Client: The target is a DUF4160 domain-containing protein from Alphaproteobacteria, possibly just one domain of it, and the binder is a nanobody.

Target sequence: MPVIFRQDGFRFFFYSNEGSPLEPIHVHVRKGEGDAKFWLSPVGLAASDGFDARTLRQLEKIVQDRATFIERAWHEHFG

Starting nanobody: ELQLVESGGGLVQAGGSLTVSCAASGDTSGIDGRGWSRQAPGKERELVAEINFFGLALYADTVKGRFTISRDNAKNTLYLQMNSLKPEDTAMYYCAADRSVGDGTWEEHWGQGTQVTVSG

Co-folded model of the target and the binder:
């Protein structure tokens, strides 16, 4: 599960899936017991557990701000 | 057990350059992400630079264009090249690593730090 970057105590990462992903580009986020999944094209929440709405809005903003960096990491990983 | 040891700190004049290193030893399996943070007296520790598994780097705005993070995976060593140093860069520099332990969890590991002092 390669970590792409860390911000505000959150870790943004990909699951290490064998072979090519079947889904559009996305990123997973974890902090403590909370986790979330965000699509990149366009940026939007796909799923979450353990985060409140304020936190999810914060995470969406971070994903938007880092979208180009996440996309580069995606292509390096799944390429 | 993963151990991180920083080295290369010292006194340098403003405008000068310095490289700090961080050697990883012990259980180095599962190292996932690495970075440098710094803490000046009376201030909170701040992230300076990080490099991910893919070799992509992010920097704090205060050091962009002056500092370069790099790694040598064969030596399990992380580097921070610091150029155009300013008195404001004076701090204890810490290296950190996340070690993946499965199921989306990571152990955070820190070194003891190396002092960088920029006189000016």
């Amino acid at each position: 599960m390669p970590v792409i970057f860390r911000q505000d105590g959150f870790r943004f990462f990909f699951y290490s899936n064998e072979g090519s992903p079947l889904e559009p580009i996305h990123v997973h986020v974890r902090k403590g017991e909370g986790d979330a999944k965000f699509w990149l094209s366009p940026v939007g929440l796909a799923a979450s557990d353990g985060f409140d709405a304020r936190t999810l809005r914060q995470l969406e903003k971070i994903v938007q701000d880092r979208a180009t960096f996440i996309e580069r990491a995606w292509h390096e990983h799944f390429g | 057990e993963l151990q991180l040891v920083e080295s290369g700190g010292g006194l340098v004049q403003a405008g000068g350059s310095l490289t700090v290193s961080c050697a990883a030893s012990g259980d180095t399996s599962g190292i996932d992400g690495r970075g440098w943070s710094r803490q000046a007296p009376g201030k909170e520790r701040e992230l300076v630079a990080e490099i991910n598994f893919f070799g992509l780097a992010l920097y704090a705005d205060t050091v962009k264009g002056r500092f370069t993070i790099s790694r040598d995976n064969a030596k399990n060593t992380l580097y921070l090249q610091m150029n155009s140093l300013k008195p404001e860069d004076t701090a204890m520099y810490y290296c950190a690593a996340d070690r993946s332990v499965g199921d989306g969890t990571w152990e955070e590991h820190w070194g003891q730090g190396t002092q960088v002092t920029v006189s000016g």

What does the site look like?

Consultant: It spans the target's N-terminal stretch, M1 to R6, a strand-and-loop surface carrying R11, F13, Y15 and R30, and a helical face from R66 to H77. Numbering is sequential along each chain, not an antibody scheme. All structures and binding effects here are computed predictions, not measurements. Every edit is to the nanobody, and each mutant is built from and compared with the best design so far, the reference.

Client: Should the D32→S, L58→W mutant be considered a downgrade from the starting design?

Consultant: Yes, a large predicted downgrade. In the reference, D32 in CDR1 lies against target P2 and V3 and hydrogen-bonds to the V3 backbone, while L58 in CDR2 nestles among target F5, R66 and F69. The mutant cannot be placed reliably, so its contacts are unknown. Serine may be too short or tryptophan too bulky.

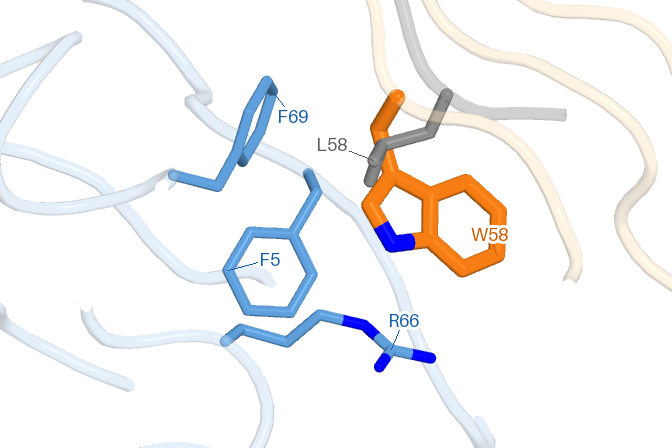
L58→W beside target F5, R66 and F69, with the old side chain gray, the new one orange and target residues blue. Only one of the repeated predictions is pictured each time, with dashes for its possible hydrogen bonds; the description keeps to bonds found in a majority of the models.

Client: Compared with the reference, does the F54→Y, D103→E mutant have improved binding?

Consultant: Yes, predicted binding improves, and this becomes the reference. In CDR2, Y54 keeps the ring's contacts with target P2, A73, E76 and H77 and adds a hydrogen bond to H77, presumably through its hydroxyl. In CDR3, D103 only grazes target M1 and R30, whereas E103 makes a backbone hydrogen bond to R30. Either edit could supply the gain.

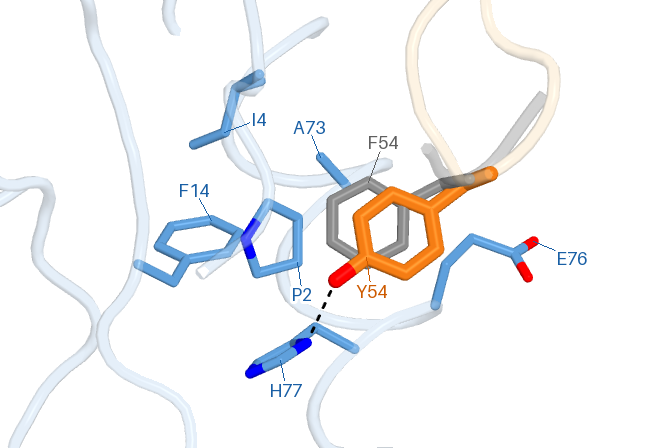
F54→Y with target P2, A73, E76 and H77.

Client: Do L58→I and G104→A improve complementarity at the interface?

Consultant: No, modelled binding is about unchanged, so the reference stays. I58 meets the same target F5, R66 and F69 as leucine. In CDR3, A104 keeps glycine's backbone hydrogen bond to target R30, and its methyl reaches target F13 and Y15. However, binder E103 loses its bond to R30, so gains and losses may cancel.

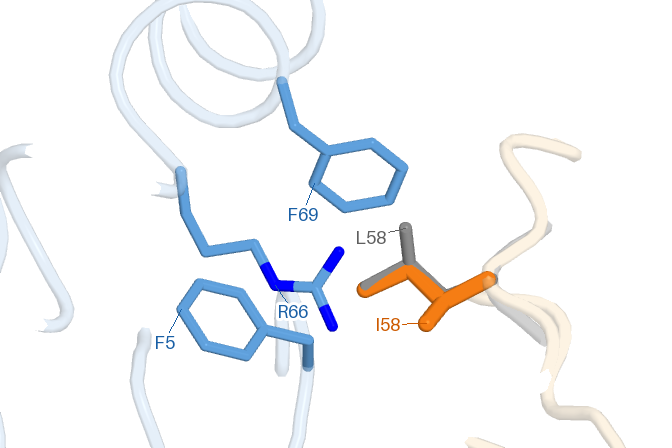
L58→I with target F5, R66 and F69.

Client: Is the D32→S, D98→Y mutant a downgrade?

Consultant: Yes, a steep one in the predictions. S32 still touches target P2 but gives up the packing and hydrogen bond with V3. In CDR3, D98 forms salt bridges with target R6 and R11, while Y98 rests against R6 and hydrogen-bonds to it. A neutral ring is probably a poor substitute for a negative charge between arginines, though both edits remove interactions.

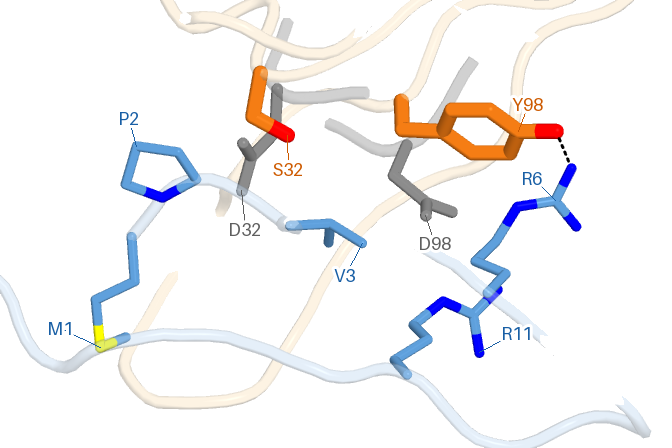
D32→S and D98→Y with target P2, V3, R6 and R11.

Client: Does the D32→L, L56→Y mutant bind better than the reference?

Consultant: No, computed binding declines sharply. L32 touches target M1 and P2 but loses V3, and its side chain cannot hydrogen-bond. In CDR2, Y56 retains leucine's contacts with target F69, R72 and A73 and adds packing and a hydrogen bond with E76. Binder D98 also settles against target R6. Losing the aspartate may outweigh these additions, or tyrosine may fit the helix less well than its contacts suggest.

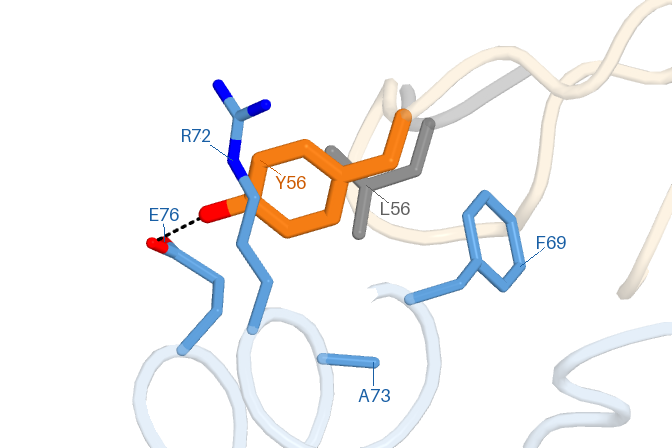
L56→Y with target F69, R72, A73 and E76.

Client: Do L58→M and W106→E make the surfaces fit better?

Consultant: No, predicted binding worsens greatly. In the reference, W106 in CDR3 covers target M1, V3, R11 and F13 and hydrogen-bonds to the M1 backbone, while L58 sits on target F5, R66 and F69. No trustworthy arrangement emerges for the mutant. Glutamate might seem suited to the nearby arginines, but it probably cannot replace a broad ring on a largely nonpolar patch. Methionine's share is unknown.

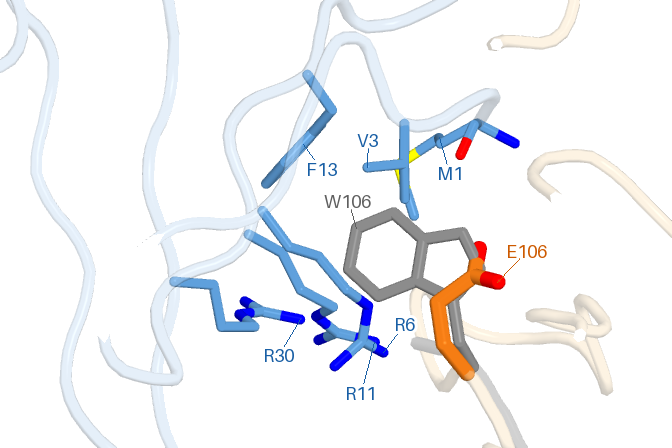
W106→E with target M1, V3, R11 and F13.

Client: Should D32→H with G33→A count as a downgrade?

Consultant: Yes, it is modelled as a downgrade. H32 keeps target P2 but loses aspartate's packing and hydrogen bond with V3. Next door, G33 barely reaches target R6, whereas A33 leans on V3, and binder W106 gains contact with target R30. The added packing may not repay the missing hydrogen bond, although losing glycine's flexibility could also cost something.

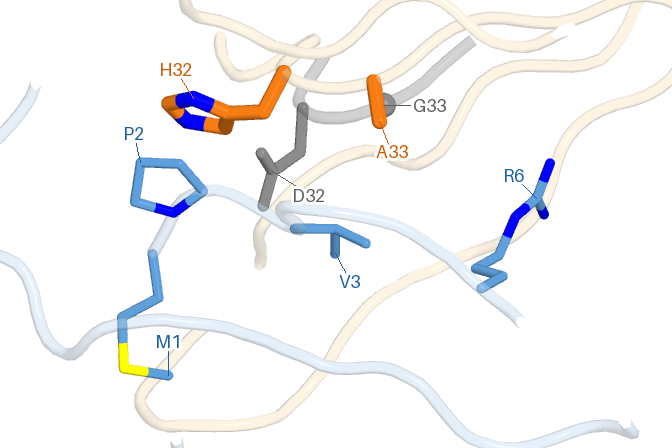
D32→H and G33→A with target M1, P2, V3 and R6.

Client: Against the reference, does binding improve with D32→I and Y54→H?

Consultant: No, it is expected to decline severely. The mutant has no dependable placement, so contacts cannot explain the result. Chemically, isoleucine cannot reproduce aspartate's hydrogen bond to target V3, and histidine offers a smaller, more polar ring where tyrosine meets target P2, A73, E76 and H77.

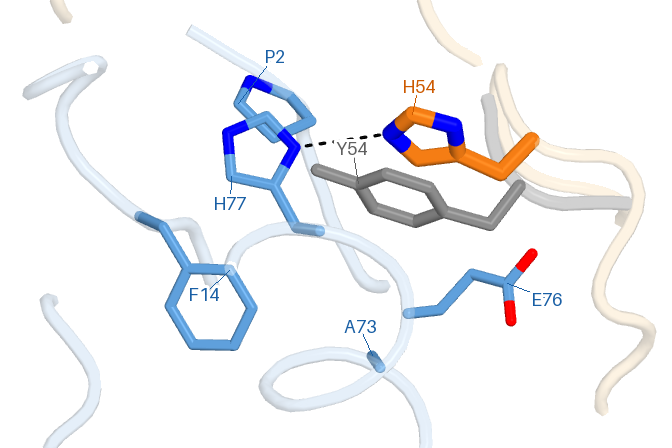
Y54→H with target P2, A73, E76 and H77.

Client: Do G33→W and W106→V improve complementarity?

Consultant: No, computed binding worsens. V106 retains only target R11, giving up M1, V3 and F13. W33, despite its size, just brushes target R6, as glycine does. Binder D32 loses its hold on target P2 and V3, and binder R34 comes up against target R6, positive charge beside positive charge. Both a shifted CDR1 and an uncovered nonpolar patch plausibly contribute.

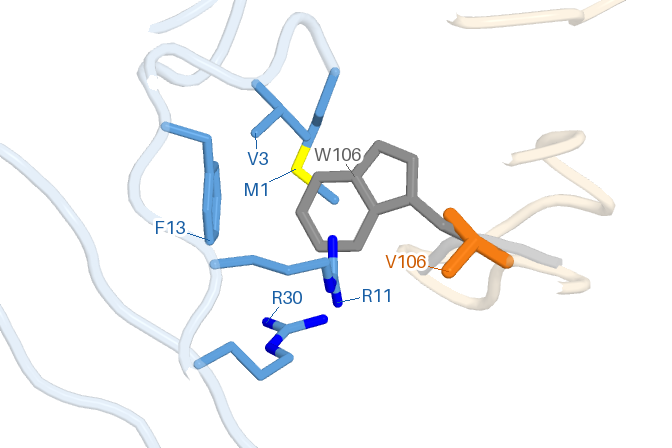
W106→V with target M1, V3, R11 and F13.

Client: Is the Y54→F, L58→I mutant a step down from the reference?

Consultant: Yes, a large predicted step down. F54 keeps tyrosine's packing partners and adds target F14, but loses the hydrogen bond to H77. I58 retains target F5, R66 and F69, while binder E103 loses its bond to target R30. Since L58→I also appears in a roughly neutral mutant, suspicion falls on the missing hydroxyl, though G104→A could mask a cost there.

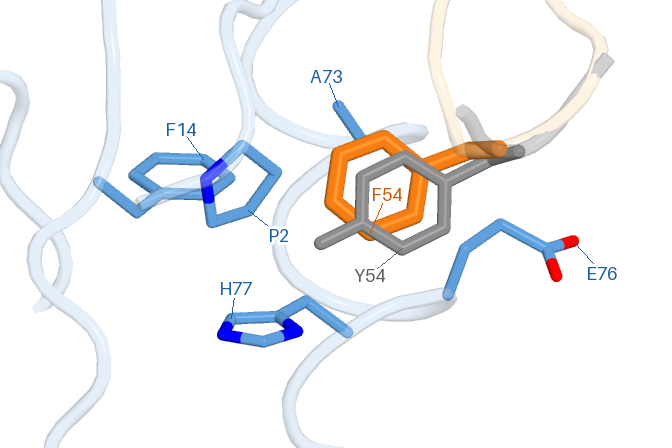
Y54→F with target P2, F14, A73, E76 and H77.

Client: Does the D32→R, E103→L mutant show improved binding?

Consultant: No, modelled binding falls a long way. L103 preserves the hydrogen bond to target R30, which uses the binder's backbone. R32 lies on target M1 and P2 rather than P2 and V3, and bonds to V3 backbone to backbone. A positive charge may be unwelcome at this arginine-rich site, and the mutant also removes two acidic side chains, but the contacts alone hardly explain so large a drop.

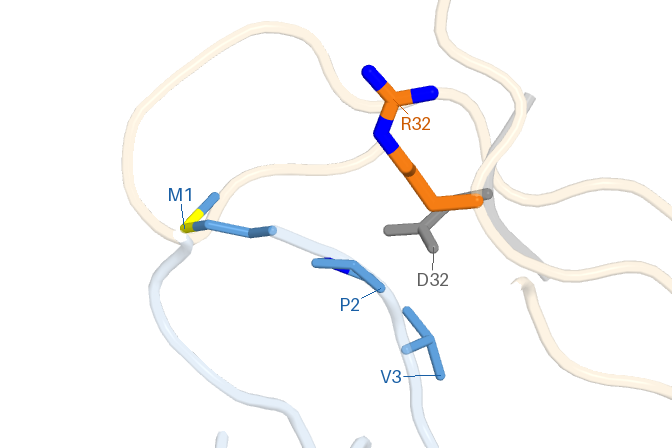
D32→R with target M1, P2 and V3.

Client: Do N52→F and E103→D give a better-matched interface?

Consultant: No, binding is predicted to worsen. N52 in CDR2 touches target I4 and hydrogen-bonds to its backbone. F52 spreads across target V3 to R6 without that bond, and D103 loses the bond to target R30. Binder F53, Y54 and L56 gain contacts with target V3, I4 and F5 respectively, but binder D32 and E50 lose their hydrogen bonds to the target backbone, and E50 leaves F5. The ring seems to disrupt a polar network that extra packing cannot replace.

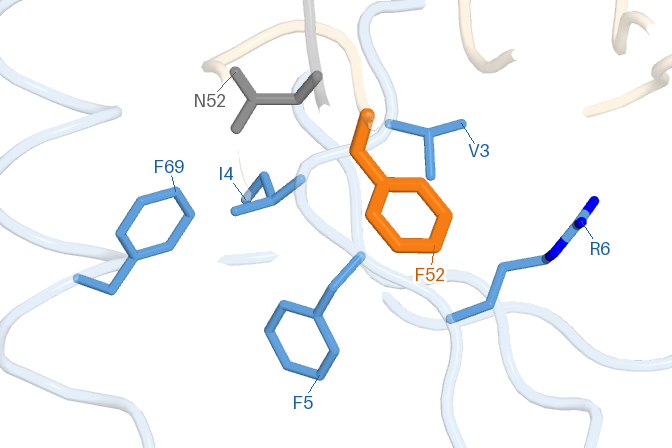
N52→F with target V3, I4, F5 and R6.

Client: Should the F53→I, G104→A mutant be considered a downgrade?

Consultant: No, it is a predicted upgrade and becomes the reference. In CDR2, F53 only skims target P2, while the branched I53 packs against it. A104 again adds target F13 and Y15 and keeps its backbone bond to R30, as binder E103 loses its own. G104→A brings no net gain alongside L58→I, which points toward I53, but neither edit appears alone.

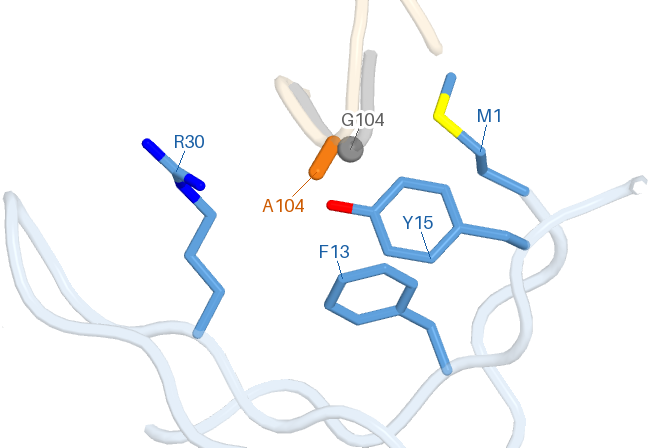
G104→A with target F13, Y15 and R30.

Client: Compared with this new reference, do A57→P and W106→Y improve binding?

Consultant: No, computed binding declines steeply. CDR2 position 57 hardly touches target F69 as either residue. Y106 keeps target M1, V3 and R11 and hydrogen-bonds to the M1 backbone, but loses F13. Tryptophan's larger ring may be needed to span this patch, or proline may strain the binder's backbone.

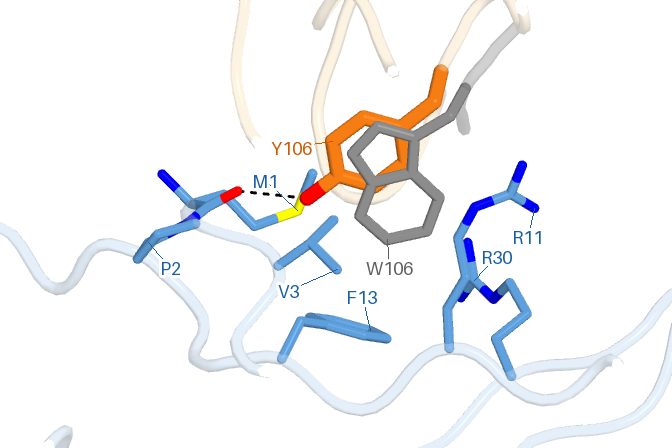
W106→Y with target M1, V3, R11 and F13.

Client: Is complementarity better with D98→P and A104→V?

Consultant: No, expected binding is weaker. P98 touches target R6 but forfeits the salt bridges to R6 and R11. V104 keeps target F13 and Y15 and presses on R30, yet loses its backbone hydrogen bond there. Both edits trade polar interactions with arginines for simple packing, probably a poor exchange.

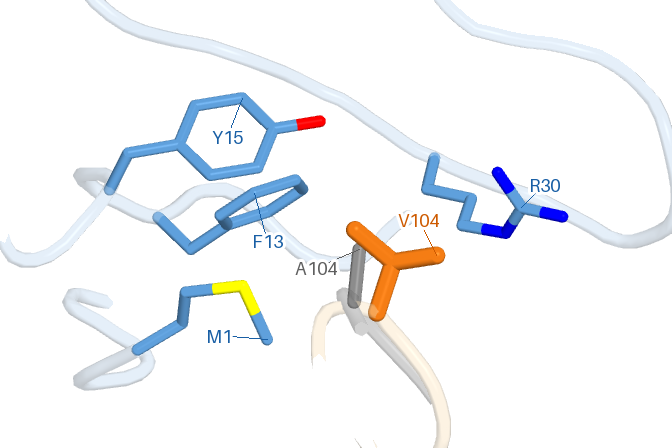
A104→V with target F13, Y15 and R30.

Client: Is the Y54→Q, L56→F mutant a downgrade?

Consultant: Yes, a major predicted downgrade. Q54 touches target A73 and E76 and hydrogen-bonds to the A73 backbone, but loses tyrosine's contacts with P2 and H77. F56 adds target E76 to leucine's F69, R72 and A73. Losing the tyrosine is a likely cause, though a ring at binder position 56 may also hurt.

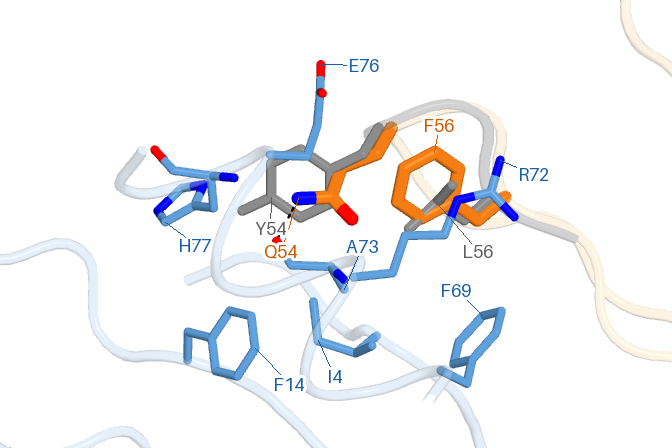
Y54→Q and L56→F with target F69, R72, A73, E76 and H77.

Client: Which design comes out best overall?

Consultant: The one carrying F53→I, F54→Y, D103→E and G104→A. It is predicted to bind far better than the start, and its interface is modelled with confidence.

Final sequence: ELQLVESGGGLVQAGGSLTVSCAASGDTSGIDGRGWSRQAPGKERELVAEINIYGLALYADTVKGRFTISRDNAKNTLYLQMNSLKPEDTAMYYCAADRSVGEATWEEHWGQGTQVTVSG

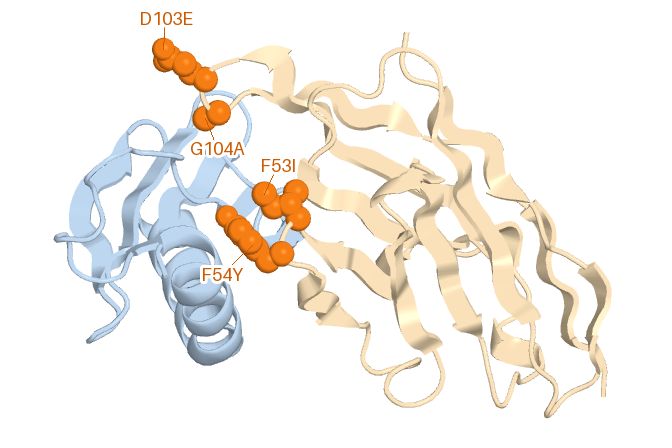
The whole final complex, with the target pale blue, the binder pale orange and side chains that differ from the start as orange spheres.

Client: What does this target want from a binder?

Consultant: The predictions favor polar side chains that hydrogen-bond to the backbone near the target's N-terminus: binder D32 to V3, N52 to I4 and E50 to R6. They also favor a negative charge, binder D98, between target R6 and R11.

Around that network, they favor closely sized packing groups. Binder W106 spans target M1, V3, R11 and F13, and binder Y54 offers both a ring and a hydrogen bond to target H77. Binder L56 and L58 cover the helical face around target F69, I53 meets target P2, and the small A104 reaches target F13 and Y15 while keeping its backbone bond to R30.

Because the edits come in pairs, these individual preferences are inferences. Still, the predictions argue against replacing binder D32 or D98, shrinking W106, removing Y54's ring or hydroxyl, or putting aromatic rings at binder positions 52, 56 and 58. They favor adding packing only where the hydrogen bonds to the target's backbone at V3, I4 and R6 and the salt bridges from D98 survive.